Q: The target is an AraC-like DNA-binding protein from Herbiconiux, possibly just one domain of it.

Its sequence is: MVHPTDPVLMACQFIRAEAREPIGLAQIAAAAHLSERGLQHAFKKRLGTTPLGYLRGVRLARAHDELVAEAADRAPGRRTTVNEIARHWHFAHPSRFAALYFERYARYPADTLRGRAVAPAAEPGVSSTGPADEARMES

The starting minibinder is: MSEEDRLFERFLRFLEGEDDSPFRFARLRKPEEALELLRALARYFLENAEGLVSVEREEDEDEVSYFFRYADGSVIELWAMDDGLLAVVERA

This is the structural model for those sequences.
């Protein structure tokens, strides 16, 4: 019972804890005590995705929660926009955010902001298999 | 049928799109296939270049993208992410 912490678990915990921060591959690899190449290999083998793909998934779920919360907010005054929420979670390109969001939630972020009912977002976890079997290209 | 033939058929279906959404996207199981399709899509738009004014390519840590700008002001954006997402967006 002397095994150290699993590097993939360490990376996923770091990603979930620091998703708001401007982190990238170098920071995630350092947190896991792996080289960037080692981190990529470990994520592909263990989770079937990339470290930055996992980070995007966490950020997308957090942005979704903010869209839902904003849609429910009845306070007077200025409303937070889709683009502000996307940038808050480091999605630099609105079209990229909208495409990722639609892939996962089957609606555009603006639809969610307007108050259509949505299920709570699920975040990827280490104890569960990641998105290894994502849907293939559709015609 | 070879892996390349299957990839090319997926590329053709991706281009044909079945709705009027400005987004056409697919998640490929192998990320390297997304990059191959991205290059094939870019070649397709270069070879079908009526009205094309400029092409820009960008590469970030996790994404490769192309921007095709046309004389009528429209833009076609193509991108592939490091986890296998491939997308095409048309903007007016």
């Amino acid at each position: 019972m002397v095994h150290p912490t699993d590097p993939v678990l360490m990376a996923c915990q770091f990603i979930r804890a620091e998703a708001r921060e401007p982190i990238g591959l170098a920071q995630i690899a350092a947190a896991a005590h792996l080289s960037e190449r080692g981190l990529q290999h470990a994520f592909k083998k263990r989770l079937g995705t990339t470290p930055l793909g996992y980070l995007r998934g966490v950020r997308l779920a957090r942005a979704h929660d903010e869209l839902v919360a904003e849609a429910a907010d009845r306070a007077p005054g200025r409303r937070t926009t889709v683009n502000e929420i996307a940038r808050h979670w480091h999605f630099a390109h609105p079209s990229r955010f909208a495409a990722l969001y639609f892939e996962r939630y089957a609606r555009y972020p603006a639809d969610t902001l307007r108050g259509r009912a949505v299920a709570p977002a699920a975040e990827p976890g280490v104890s569960s298999t990641g998105p290894a079997d994502e849907a293939r290209m559709e015609s | 049928m070879s892996e390349e033939d299957r990839l090319f058929e997926r590329f053709l279906r991706f281009l044909e799109g079945e709705d009027d959404s400005p987004f056409r996207f697919a998640r490929l199981r192998k990320p390297e296939e997304a990059l191959e399709l991205l290059r094939a899509l870019a070649r397709y738009f270069l070879e079908n270049a009526e009205g094309l004014v400029s092409v820009e390519r960008e590469e970030d840590e996790d994404e490769v993208s192309y921007f095709f700008r046309y004389a009528d002001g429209s833009v076609i954006e193509l991108w592939a992410m490091d986890d296998g997402l491939l997308a095409v967006v048309e903007r007016a």

What is the site like?

A: It is mostly helical, with the target's nonpolar L52, A99 and L100 among its charged R56, R96 and E103, and it includes the tail around M137. The structures are computed, so every effect on binding is a prediction, not a measurement.

Q: Rank W79F against the starting design: which binds more strongly?

A: The variant is predicted to be stronger, and the swap is kept. On the binder's fourth strand, tryptophan touches target R96 and A99, while phenylalanine touches only R96. The smaller ring may fit more easily, though the contacts alone don't explain the gain.

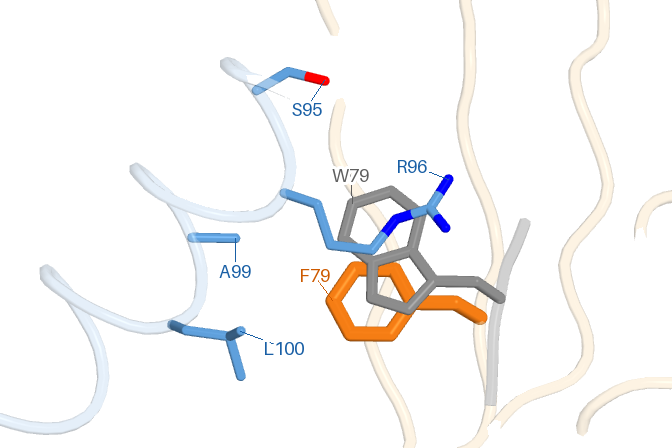
W79F near target S95, R96, A99 and L100, with the old side chain gray, the new one orange and target residues blue. These views use one predicted model apiece and draw its polar contacts as dashes; the text goes by what most predictions agree on, which may be fewer bonds.

Q: With D62H added, would you call the binder stronger or weaker?

A: Weaker, by prediction, so it is dropped. Both loop residues touch target L52, but histidine loses aspartate's salt bridge to R56, perhaps with nothing to compensate.

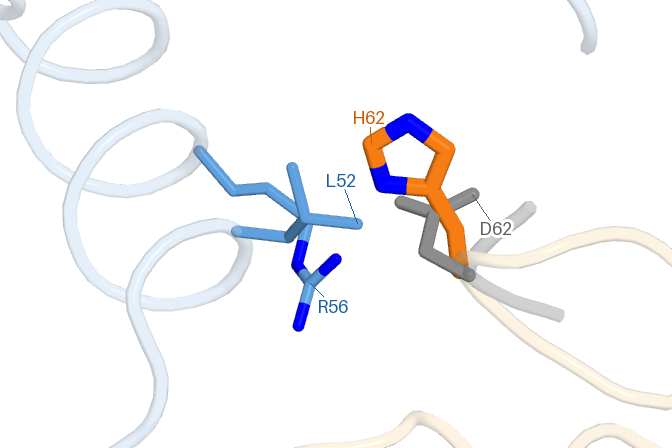
D62H beside target L52 and R56.

Q: Would R27V, D62L and A87V together compromise the binder's hold?

A: Unlikely; the predicted hold tightens greatly, making this the best design so far. On the first strand, V27 trades arginine's salt bridge with target E103 for packing against it, and forms a backbone hydrogen bond with R136. Binder L62 leaves target L52 and R56 for L25, while binder position 87 still makes no lasting contact. The binder shifts, bringing its helix residues F11 and F14 onto the target's tail. This design alone can't divide the credit.

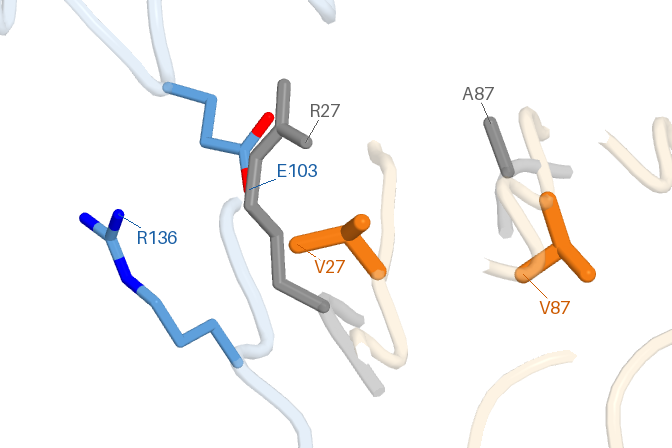
R27V and A87V with target E103 and R136, the old binder overlaid on the new pose.

Q: Does the reversal V27R give stronger binding than the best design so far?

A: No, modelled binding weakens sharply, so valine stays. Arginine regains its salt bridge to target E103, but the backbone bond to R136 goes, and binder F11 and F14 leave the tail. Valine favors strands and may help align this one with the tail.

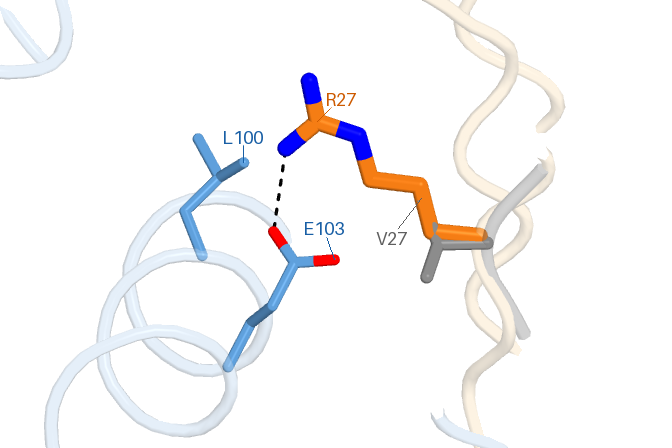
V27R near target L100 and E103, the old binder overlaid on the new pose.

Q: Is the combination of R10K, S21T and E61Y neutral for binding?

A: No, it's predicted to be very detrimental, and is discarded. Binder positions 10 and 21 lose their faint contacts with the tail. In the loop, Y61 still touches target G24 but lacks glutamate's hydrogen bond to the L25 backbone. Any of these losses could matter.

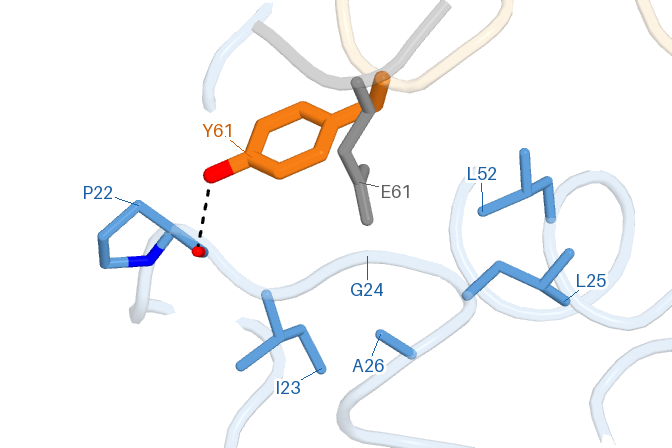
E61Y among target P22, I23, G24, L25, A26 and L52.

Q: Estimate whether M81E improves, impairs or maintains binding.

A: It likely impairs binding severely in the model, so M81 stays. This fourth-strand methionine lies against target R56 and L100. Glutamate forms salt bridges with R56 and R96, but gives up L100, and binder E61 loses its contacts with target G24 and L25. Nonpolar packing seems worth more here than added charge pairs.

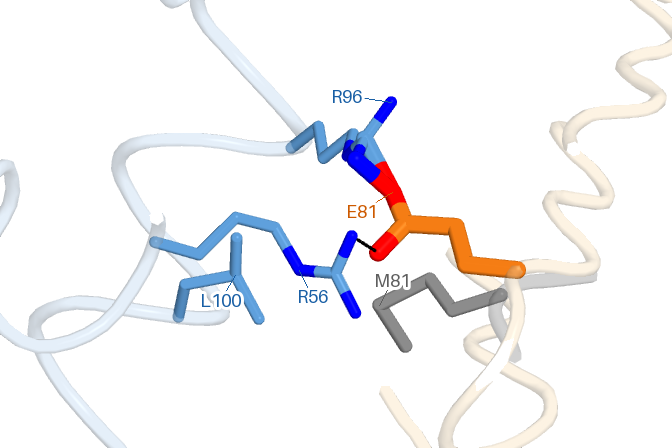
M81E with target R56, R96 and L100.

Q: Which binds more strongly, F25I or the best design so far?

A: The best design so far, by a wide predicted margin. Its first-strand F25 rests on target A99, F102 and E138, with a backbone hydrogen bond to E138. Isoleucine touches A99, F102 and E103 but lets go of E138. The ring may help hold the target's helix and tail together.

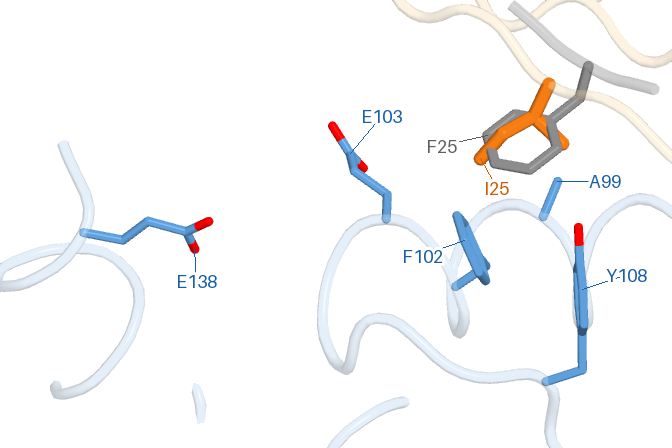
F25I with target A99, F102, E103, Y108 and E138.

Q: Would F23L, R29K and F79E make a stronger or weaker binder?

A: Much weaker, by prediction, so none is kept. Binder F23 originally touches target S95, A98, A99 and Y108, binder R29 pairs with target E103, and binder F79 lies on target R96. The variant can't be placed reliably, so its contacts are unknown.

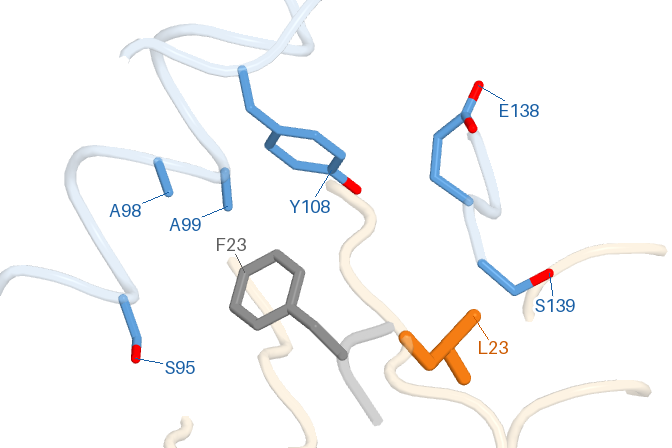
F23L with target S95, A98, A99, Y108, E138 and S139, the variant overlaid on the earlier pose.

Q: Would F79E alone compromise the hold?

A: Yes, a severe loss is expected, and F79 stays. Again no dependable binding arrangement emerges. Although glutamate could in principle pair with target R96, that arginine seems to favor a ring to lie against here.

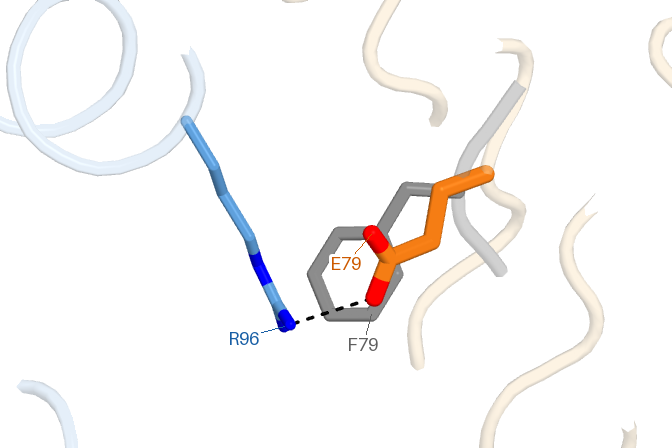
F79E beside target R96.

Q: Do R10E, K30G and E77S bring stronger binding?

A: No; computed binding is about the same, and they aren't adopted. Binder position 10 loses its light touch on the tail, and position 30 has no stable contact either way. S77 gives up a salt bridge to target R96 and only grazes S95. The binder shifts and loses tail packing, but its E63 now pairs with target R96, which may compensate.

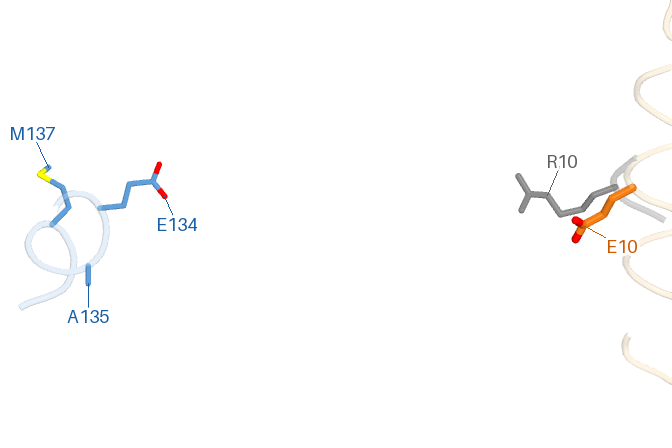
R10E near target E134, A135 and M137.

Q: Is D60E a neutral swap?

A: Yes, neutral in the prediction, and D60 remains. Neither acid at this second-strand position steadily touches the target. Contacts gained elsewhere, including binder R10 with target D133, bring no clear benefit.

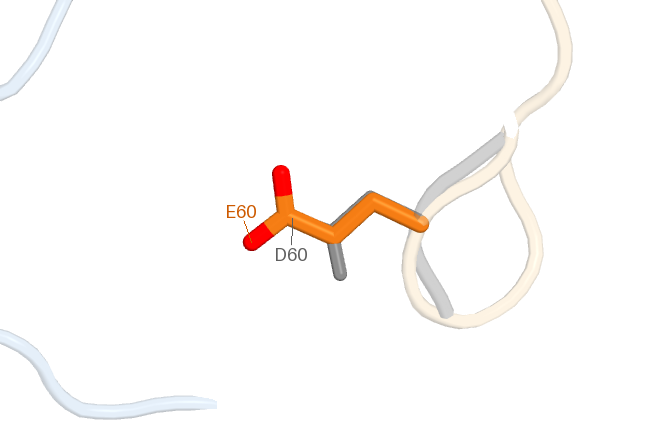
D60E, with no target residue close enough to draw.

Q: What is your estimate for L85K: improved, impaired or maintained?

A: Predicted binding is greatly impaired, so L85 stays. This fifth-strand leucine has no lasting target contact, whereas lysine reaches target L100 and pairs with E103. However, the binder moves and its F11 and F14 come off the tail, which probably outweighs the new bridge.

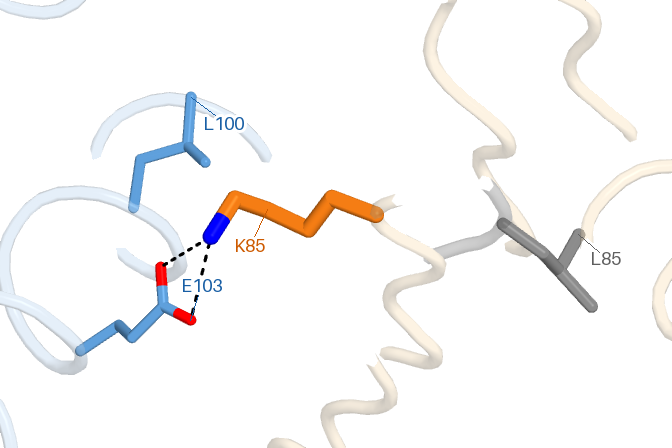
L85K with target L100 and E103, the old binder overlaid on the new pose.

Q: How does D82H rank against the best design so far?

A: Far below it in predicted binding. The loop's D82 hydrogen-bonds to target T50, sits against T50 and L52, and pairs with R56. Histidine keeps none of this, and the binder shifts. A small acid seems well matched to that hydroxyl and positive charge.

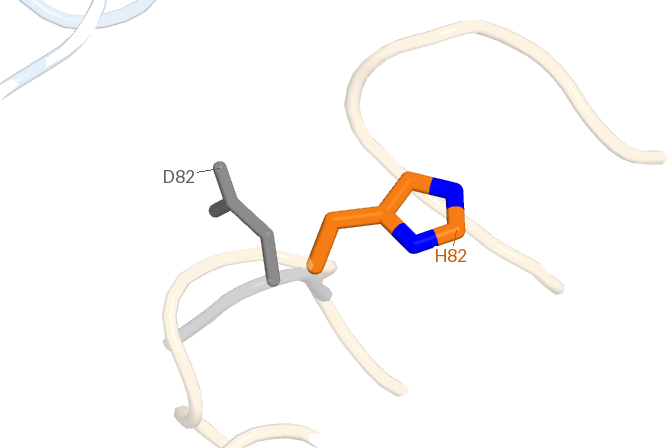
D82H, the old binder overlaid on the new pose, with no target residue close enough to draw.

Q: If F79Q is made, is the result stronger or weaker?

A: Much weaker in the model, and it is set aside. Phenylalanine's contact with target R96 gives way to an uncertain placement. Since glutamine is uncharged, losing the ring probably explains both this and F79E better than charge does.

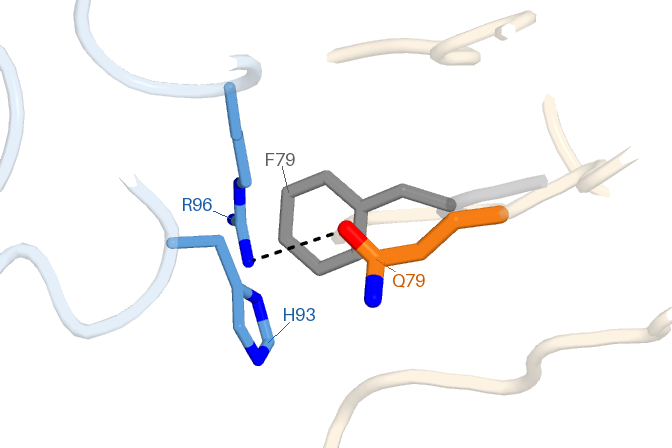
F79Q near target H93 and R96.

Q: Would R10K, F25N and F67T loosen the hold?

A: Yes, the predicted hold loosens, so they are dropped. Binder K10 settles against target M137, but third-strand T67 loses phenylalanine's contact with target H93. Binder N25 keeps target A99 and hydrogen-bonds to Y108, while losing F102 and E138. Either missing ring could contribute.

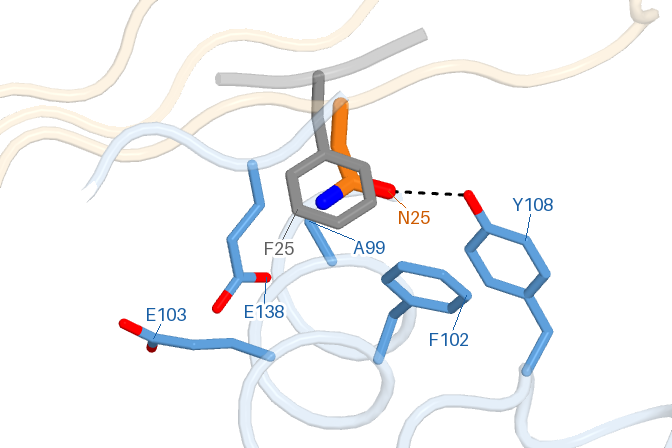
F25N with target A99, F102, E103, Y108 and E138.

Q: Do F25I, K30E and E77R strengthen binding?

A: No, predicted binding falls steeply, and none is retained. The new contacts can't be read reliably. Binder K30 has no steady contact to lose, but E77R puts a positive charge where glutamate pairs with target R96. Repulsion is plausible, though F25I alone already carries a large predicted cost.

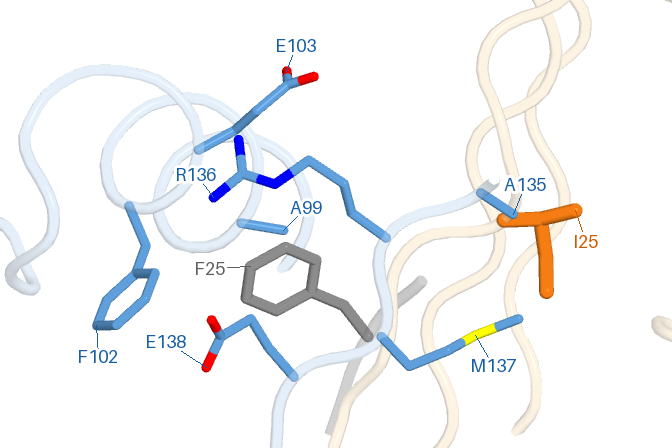
F25I with target A99, F102, E103, A135, R136, M137 and E138, the variant overlaid on the earlier pose.

Q: Is M81V neutral as far as binding goes?

A: No, it's expected to be highly detrimental, so methionine stays. Valine only brushes target R56 and misses L100. Together with M81E, this suggests the position needs reach as well as nonpolar character.

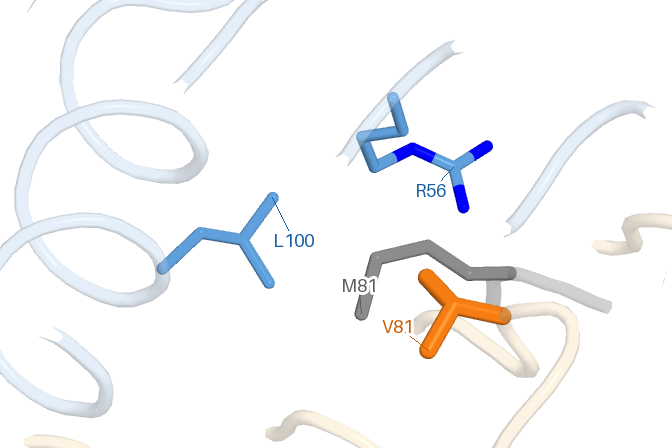
M81V beside target R56 and L100.

Q: Which design is best overall?

A: The one carrying W79F, R27V, D62L and A87V, which is predicted to bind far better than the start and has a confidently modelled interface.

Its sequence is: MSEEDRLFERFLRFLEGEDDSPFRFAVLRKPEEALELLRALARYFLENAEGLVSVEREEDELEVSYFFRYADGSVIELFAMDDGLLVVVERA

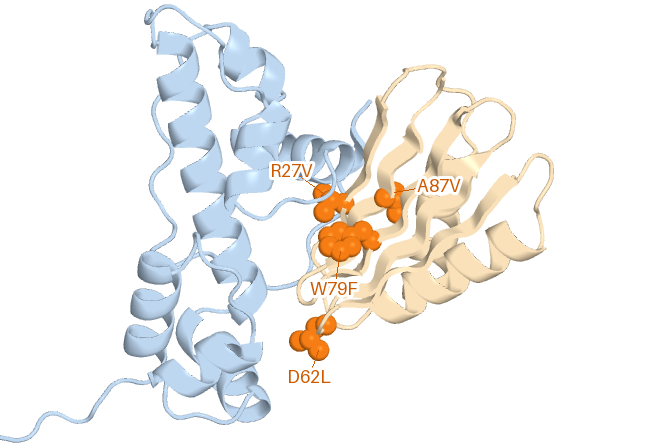
The final complex, with the target pale blue, the binder pale orange and side chains that differ from the start as orange spheres.

Q: What does this target want from a binder?

A: The predictions favor phenylalanine at binder position 79 against target R96, another at 25 spanning target A99, F102 and E138, and a long nonpolar methionine at 81 reaching target L100. They favor aspartate at binder position 82 for target T50 and R56. They also prefer valine to arginine at 27, with that strand's backbone bonded to the target's tail and binder F11 and F14 resting on target M137.

They disfavor polar replacements for the ring at 79, isoleucine at 25, valine at 81 and histidine at 62 or 82. Extra salt bridges deserve caution: those made from binder positions 27, 81 and 85 all come with lost packing and much weaker predicted binding.